# Design review: a nanobody against a metal ABC transporter ATPase

Target, a metal ABC transporter ATPase from Pseudomonadaceae: MTLGELVRLAEAGQVRALEVVSLPGSHYLVRAQLAERCLTLHDARGSSAHLRSTGEVRELLGNWPVLQKLPCTLVQHVAQDEACAVRSGPIEPLRMPFRLGAA

Starting nanobody (VHH): EVQLVESGGGLVQAGGSLRLSCAASGRTSSINDVGWFRQAPGKERTFVARILLKDGDTYYADSVKGRFTISRDNAKNTVYLQMNSLKPEDTAIYYCAALTVDSSGTTTDYWGQGTQVTVSS

Here is the predicted structure of the unmutated complex.
């Protein structure tokens, strides 16, 4: 989906939450959570929009009040680095609140 | 955990009204918003209405604007959907959904069992 489509879906109340997904190499994706599906933000050419920082995410999305009202979560996939014999399962992605605009 | 129980569905003639209730229990303080969704046979579940609990802002699907009203009774942990001027195309199973947000920013969806609304012509 494009930014324009994301804004229209959010204005219609169909977007429940946003995720900013951290990728290897300091790249971020934006995903929108709807009732039964999750859509990724794409650029105008239909490629996934890869942002280089959380600041770029705020610049792209922060001018839209309807998006600022949505719950937004930064999702970071962290490798569990186990150097000892202690057995532990895989860890869930790290999640933390993310604000699109001014507090 | 949050549990949601819908009620108030039934059979009604076109032009009639129904009020659906969504009673929330459990850890209700973490609920960010409550919404109503509906699913007609063989179709995807679609958005109907939503209320943000922190500021009371409401949103409606275009197909229901002016006919449906979402509201909340904070004292009862209950969200209502007042459905007026019902049409046969409003026939569906109506689901209540709550989105919770914890202190770490993790969101979790909770869904009710659904309540059938049937609008006869």
């Amino acid at each position: 989906m494009t930014l324009g489509e994301l804004v229209r879906l959010a204005e219609a109340g169909q977007v429940r939450a946003l995720e900013v997904v951290s990728l290897p190499g300091s790249h971020y994706l934006v995903r929108a959570q709807l009732a039964e599906r999750c859509l990724t933000l794409h650029d105008a050419r239909g490629s996934s929009a890869h942002l280089r920082s959380t600041g770029e995410v705020r610049e792209l999305l922060g001018n839209w009040p309807v998006l600022q009202k949505l719950p937004c979560t930064l999702v970071q996939h962290v490798a569990q680095d186990e150097a000892c014999a202690v057995r532990s399962g895989p860890i869930e992605p790290l999640r933390m609140p993310f604000r699109l605009g001014a507090a | 955990e949050v549990q949601l129980v819908e009620s108030g569905g039934g059979l009604v003639q076109a032009g009639g009204s129904l009020r659906l209730s969504c009673a929330a229990s459990g850890r209700t303080s973490s609920i960010n918003d409550v919404g109503w969704f509906r699913q007609a046979p063989g179709k995807e579940r679609t958005f109907v209405a939503r209320i943000l609990l922190k500021d009371g802002d409401t949103y409606y699907a275009d197909s229901v604007k002016g006919r449906f009203t979402i509201s909340r009774d904070n004292a009862k942990n209950t969200v209502y959907l007042q459905m007026n001027s019902l049409k046969p195309e409003d026939t569906a199973i109506y689901y209540c959904a709550a989105l919770t947000v914890d202190s770490s920013g993790t969101t979790t969806d909770y869904w009710g069992q659904g309540t059938q609304v049937t609008v006869s012509s």

Numbering runs sequentially along each chain rather than following an antibody scheme. In the starting model, CDR1 and CDR2 meet target Pro71 and Lys69, while CDR3 reaches the strands carrying target Thr73 and Arg95–Pro97. The target's Ala12–Arg16 segment faces CDR2, CDR3 and the framework, which also covers target Ala35 and Glu36.

All structures and outcomes here come from computation, and none has been measured in an experiment. Each variant is built on and compared with the template, meaning the best design up to that point.

## The Lys69–Pro71 patch and target Arg16

The first variant is Asn32→Tyr + Leu52→Phe + Asp109→Ser. In the starting binder, Asn32 rests on target Pro71, Leu52 lies against target Lys69, and Asp109 forms a salt bridge with target Arg16. Predicted affinity increases, and this variant becomes the template.

Tyr32 keeps the proline contact and adds a hydrogen bond to the Lys69 backbone, Phe52 lies against Lys69, and Ser109 hydrogen-bonds to Arg16. Binder Asp57 and Tyr59 also close in on Lys69, and binder Thr107 on Pro71. Aromatic rings plausibly suit the proline ring and the lysine's hydrocarbon stem, but this variant alone cannot assign credit.

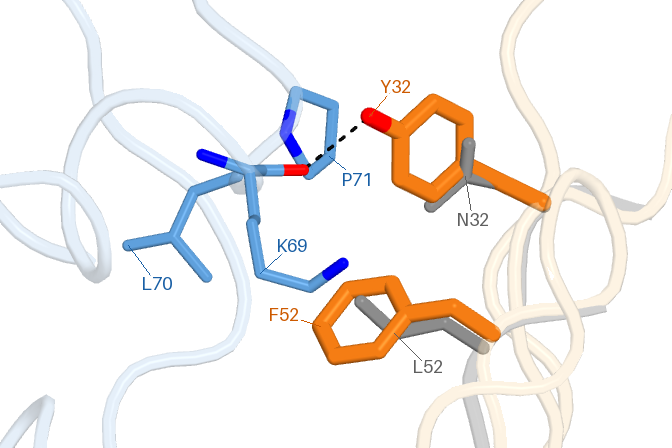
Asn32→Tyr + Leu52→Phe beside target Lys69, Leu70 and Pro71, with old side chains gray, new ones orange and target residues blue. The close-ups each come from a single predicted structure, whose polar contacts are dashed; the text goes by what most predictions agree on, which may be fewer bonds.

Ser109→Asp restores the original acid in place of the serine that hydrogen-bonds to target Arg16. Predicted binding is reduced, and the complex cannot be modelled reliably. Serine therefore appears to contribute to the template's advantage, perhaps because aspartate pays more to shed water than a salt bridge returns.

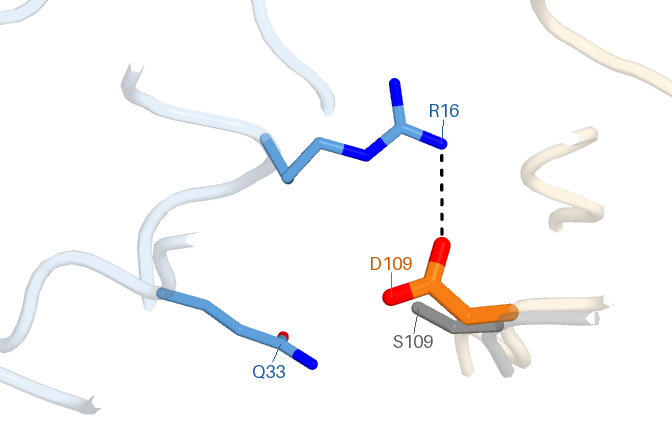
Ser109→Asp near target Arg16 and Gln33.

Ser109→Ala removes the hydroxyl from the same partner of target Arg16. Predicted affinity decreases. Alanine only grazes the arginine, which suggests that the hydrogen bond matters and small size is not enough.

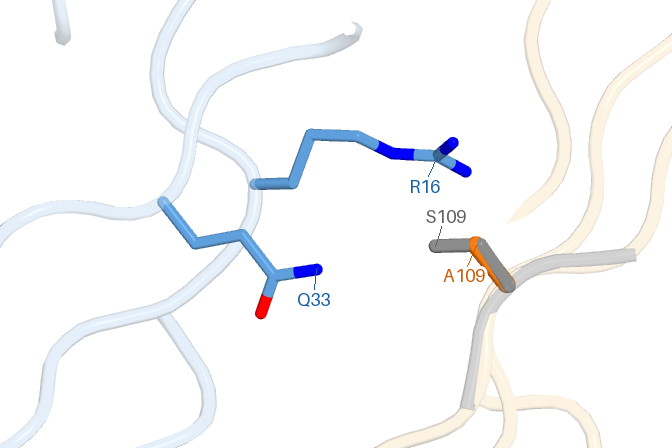
Ser109→Ala with target Arg16 and Gln33.

## The strand at target Met96

Ser104→Tyr enlarges a CDR3 residue whose backbone hydrogen-bonds to that of target Met96. Predicted binding is essentially unchanged, so the template keeps serine. Tyrosine makes the same bond, as might be expected of an interaction that uses no side-chain atoms.

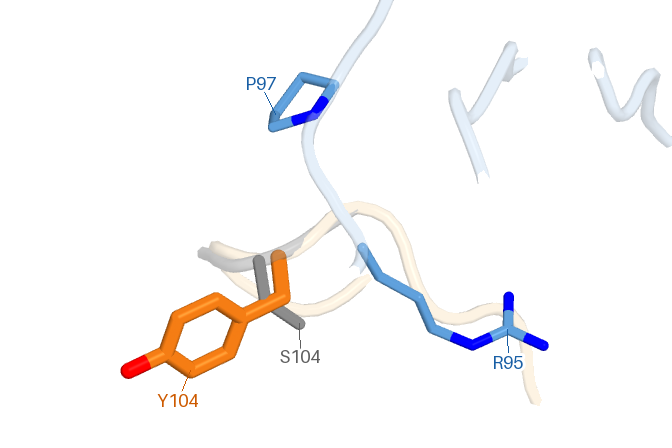
Ser104→Tyr alongside target Arg95 and Pro97.

## From target Val15 and Arg16 across to Pro71

Arg50→Ser shortens a CDR2 side chain that hydrogen-bonds to the backbone of target Val15 and Arg16. Predicted affinity decreases sharply, and no dependable binding mode emerges. Serine is probably too short to reach the carbonyls to which arginine can donate.

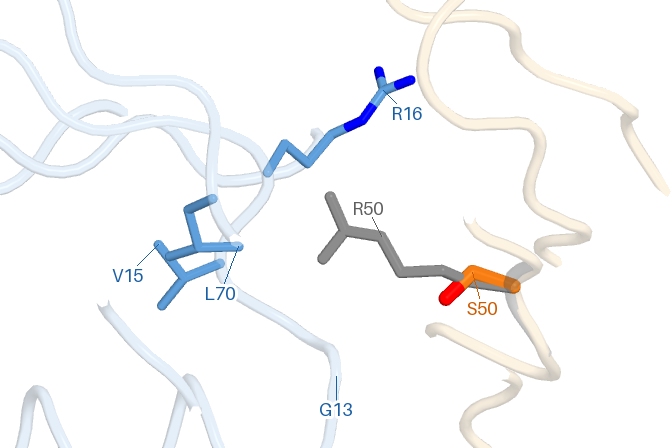
Arg50→Ser, laid onto the template's pose, with target Gly13, Val15, Arg16 and Leu70.

In CDR3, Leu99→Phe replaces a side chain nestled against target Arg16 and Pro71. The result is a large reduction in predicted binding. The binder's placement becomes uncertain, so the cause can only be inferred: a larger, rigid ring may not fit the space leucine occupies.

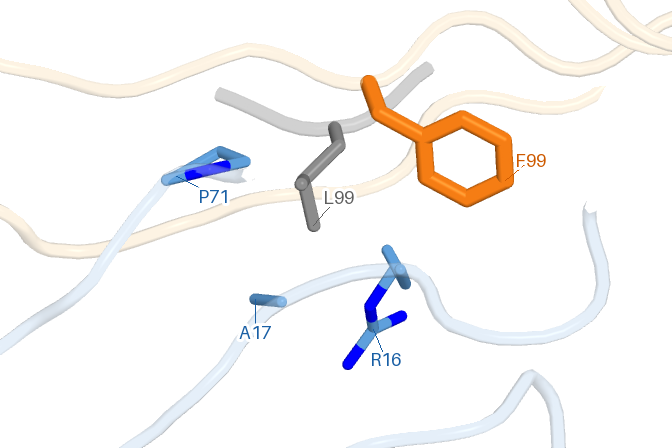
Leu99→Phe among target Arg16, Ala17 and Pro71.

Tyr32→Asp puts an acid where the CDR1 tyrosine touches target Pro71 and hydrogen-bonds to the backbone of target Lys69. Predicted binding is greatly reduced, with no trustworthy model of the contacts. Aspartate offers the proline little nonpolar surface, and any attraction to the nearby lysine apparently fails to compensate.

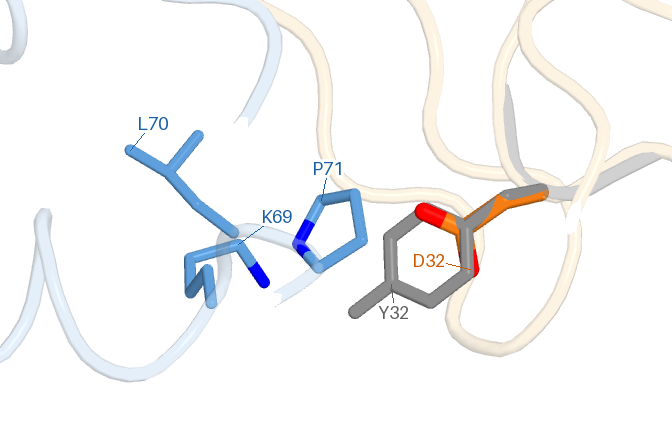
Tyr32→Asp, superimposed on the template's pose, beside target Lys69, Leu70 and Pro71.

Val101→Tyr introduces a ring at a CDR3 position that also leans on target Pro71. Predicted binding is improved, and the substitution joins the template.

Tyr101 spans target Pro71, Cys72 and Pro97 and hydrogen-bonds to the Cys72 backbone. Elsewhere, binder Arg50 gains a bond to the target Gly13 backbone, while binder Phe47 and Thr107 lose contact with target Ala12 and Pro71, respectively. The likely benefit is reach, since tyrosine can touch both prolines while satisfying a backbone polar group.

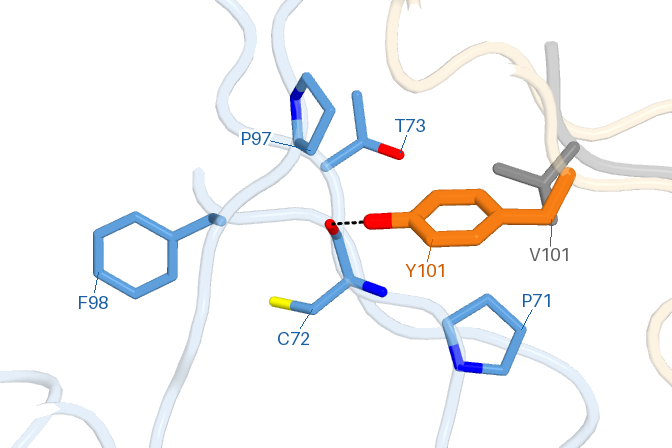
Val101→Tyr with target Pro71, Cys72, Thr73, Pro97 and Phe98.

Leu99→Tyr places the same side chain where leucine still contacts target Arg16 and Pro71. Here predicted affinity decreases steeply, and the model finds no convincing arrangement. Since phenylalanine behaves similarly, aromatic bulk is the probable problem, with or without a hydroxyl.

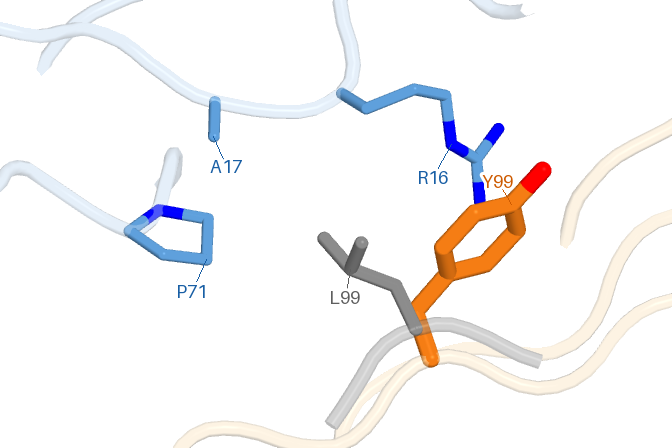
Leu99→Tyr among target Arg16, Ala17 and Pro71.

## The CDR3 tip along target Thr73 and Arg95–Pro97

Ser103→Arg adds length and charge to a residue that only brushes target Pro97. Predicted binding stays about level, and serine is retained. Arginine makes equally marginal contact, apparently finding no partner.

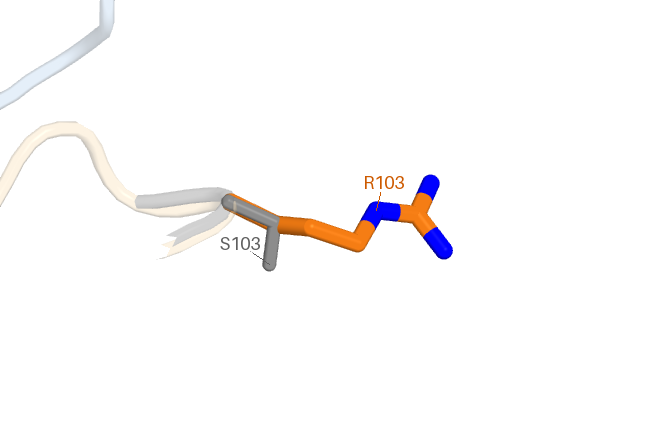
Ser103→Arg, with no target residue close enough to be drawn.

Gly105→Leu adds a side chain where the binder's backbone hydrogen-bonds to target Thr73. A large decrease in predicted affinity follows, and the docking is too uncertain to interpret. Leucine may obstruct the close backbone approach, or the loop may need a conformation that glycine adopts more easily.

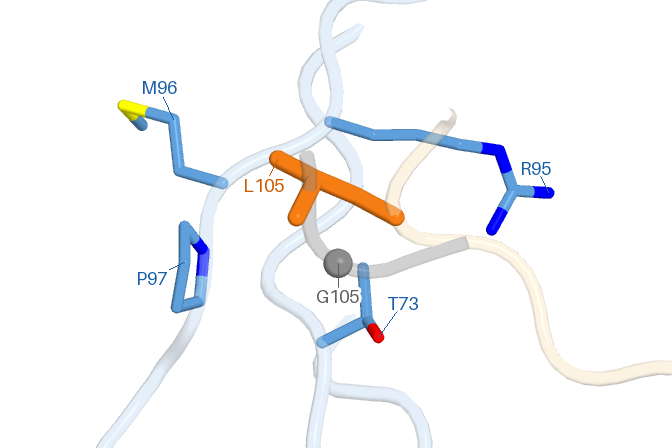
Gly105→Leu near target Thr73, Arg95, Met96 and Pro97.

Ser104→Trp replaces a serine that, in this template's model, only skims target Arg95, Met96 and Pro97. There is no appreciable change in predicted binding, and the template stands. Tryptophan shows the backbone bond to Met96 seen earlier, but its large ring seems to add nothing.

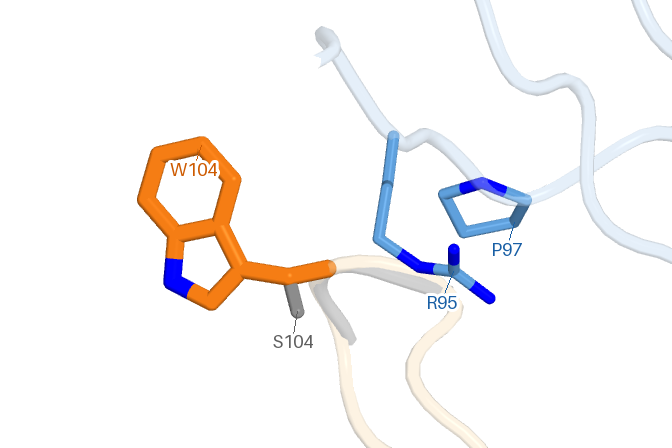
Ser104→Trp alongside target Arg95 and Pro97.

## Contacts around target Arg16 and Pro71

Tyr32→Asn + Leu99→Val + Ser109→Asp alters CDR1 and CDR3 together. Binder Tyr32 bonds to the target Lys69 backbone and touches target Leu70 and Pro71, Leu99 contacts target Arg16 and Pro71, and Ser109 bonds to that arginine. Predicted binding is reduced.

Asn32 keeps the backbone bond and Pro71 but loses Leu70, Val99 reaches only Arg16, and Asp109 forms its salt bridge. Framework Phe37 and Arg45 also lose their contacts with target Ala35 and Glu36. Thinner packing may outweigh the ion pair, though the loss cannot be assigned to one substitution.

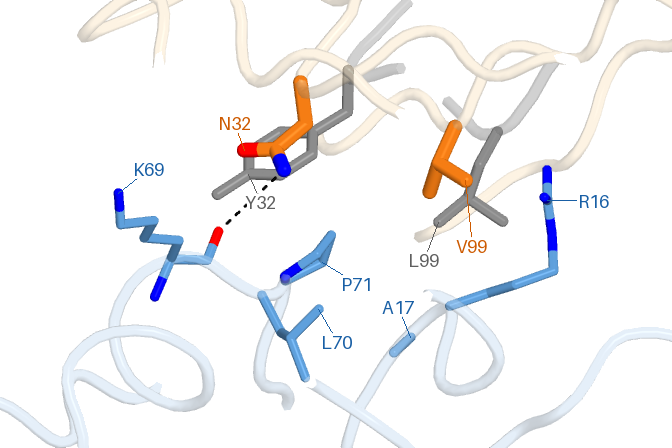
Tyr32→Asn + Leu99→Val with target Arg16, Ala17, Lys69, Leu70 and Pro71.

Ser109→Thr adds a methyl group beside the hydroxyl of the residue bonded to target Arg16. Predicted affinity decreases. Threonine hardly contacts the arginine, although binder Phe37 now touches it and binder Phe47 regains target Ala12. Branching may turn the hydroxyl away from its partner.

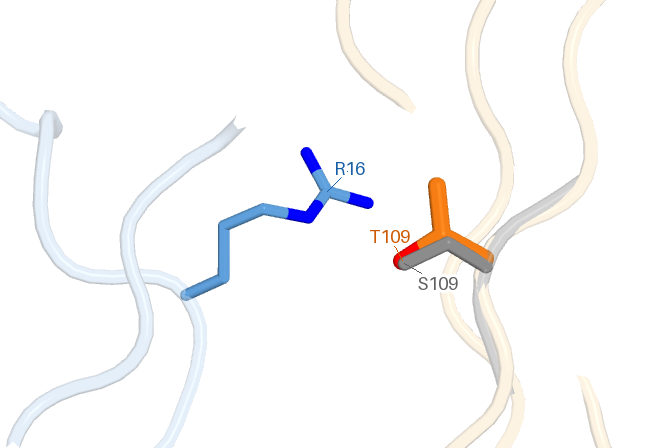
Ser109→Thr beside target Arg16.

## CDR2 and the helix at target Ala10–Ala12

Tyr59→Gln exchanges a ring lying against target Gly13 and Lys69 for a flexible amide. Predicted affinity increases, making this variant the new template.

Gln59 hydrogen-bonds to the backbone of target Ala10 and Glu11. Carbonyls at the end of a helix often lack partners, so an amide donor plausibly suits this spot better than a ring. Other shifts may contribute: binder Phe37 and Phe47 pick up target Arg16 and Ala12, and the binder's Ala98 backbone bonds to Arg16. Binder Asp55 loses its salt bridge to target Lys69.

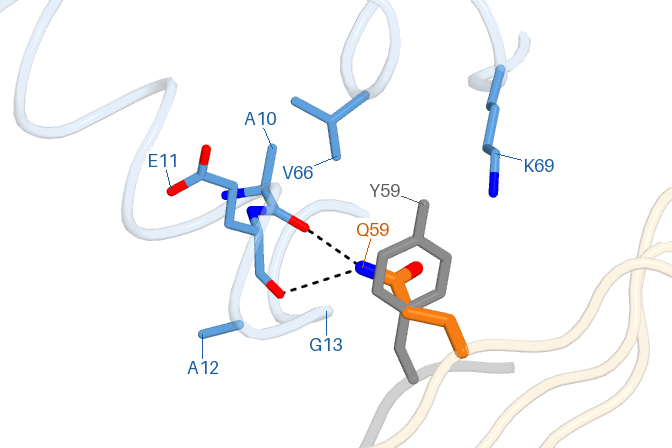
Tyr59→Gln with target Ala10, Glu11, Ala12, Gly13, Val66 and Lys69.

## CDR3 at the rim of the interface

Thr108→Asn changes a binder residue with no consistent target contact. Predicted binding is effectively unchanged, and threonine stays. Asparagine likewise finds no lasting partner. Binder Asp55 recovers its salt bridge to target Lys69 while binder Tyr32 loses its packing against that lysine, with no evident net effect.

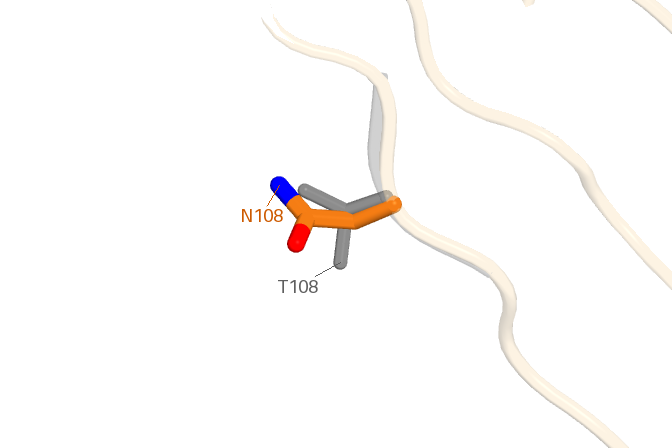
Thr108→Asn, with no target residue near enough to show.

Ser104→Gly strips the side chain from a residue that, in the current template, pairs backbone to backbone with target Met96. Predicted affinity holds about steady, and the substitution is not carried forward. Glycine only lightly touches target Arg95–Pro97, suggesting that even the backbone bond is dispensable.

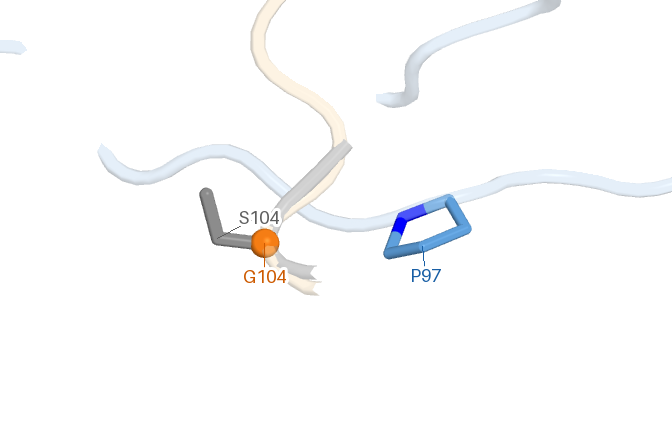
Ser104→Gly near target Pro97.

## The whole interface

The best design carries Asn32→Tyr + Leu52→Phe + Tyr59→Gln + Val101→Tyr + Asp109→Ser. Its predicted binding is greatly improved over the start, although confidence in the modelled interface is only moderate.

Final nanobody: EVQLVESGGGLVQAGGSLRLSCAASGRTSSIYDVGWFRQAPGKERTFVARIFLKDGDTQYADSVKGRFTISRDNAKNTVYLQMNSLKPEDTAIYYCAALTYDSSGTTTSYWGQGTQVTVSS

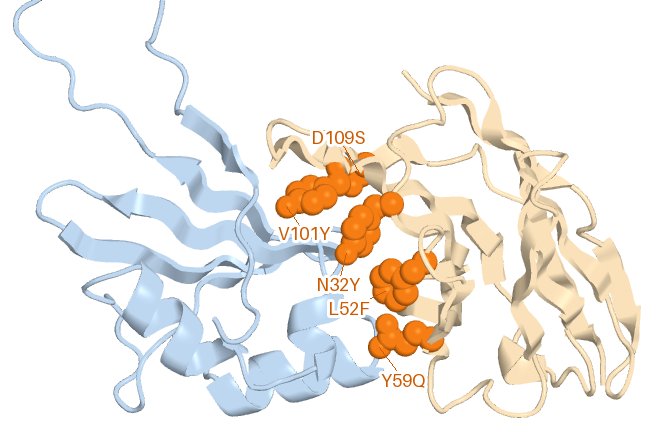
The final complex, with the target pale blue, the binder pale orange and side chains that differ from the start as orange spheres.

Around target Lys69–Cys72, the predictions favor tyrosines at binder positions 32 and 101, each combining proline packing with a hydrogen bond to the target backbone. Binder Phe52 and Asp57 flank Lys69, and framework Phe37, Arg45 and Trp111 cover target Ala35 and Glu36, but none of these is tested alone.

Along target Ala10–Arg16, the predictions favor long donors that reach the backbone, namely binder Arg50 and Gln59. Beside target Arg16, they prefer a small, unbranched hydroxyl side chain at 109 and a medium aliphatic one, leucine, at 99. Glycine is favored at 105, next to target Thr73.

The models argue against aromatic rings at 99, bulk at 105, a short side chain at 50 and an acid at 32. At 109, alanine, threonine and aspartate all fall short of serine, even though aspartate can form a salt bridge. Binder positions 103, 104 and 108 tolerate the substitutions tried but offer no predicted gain.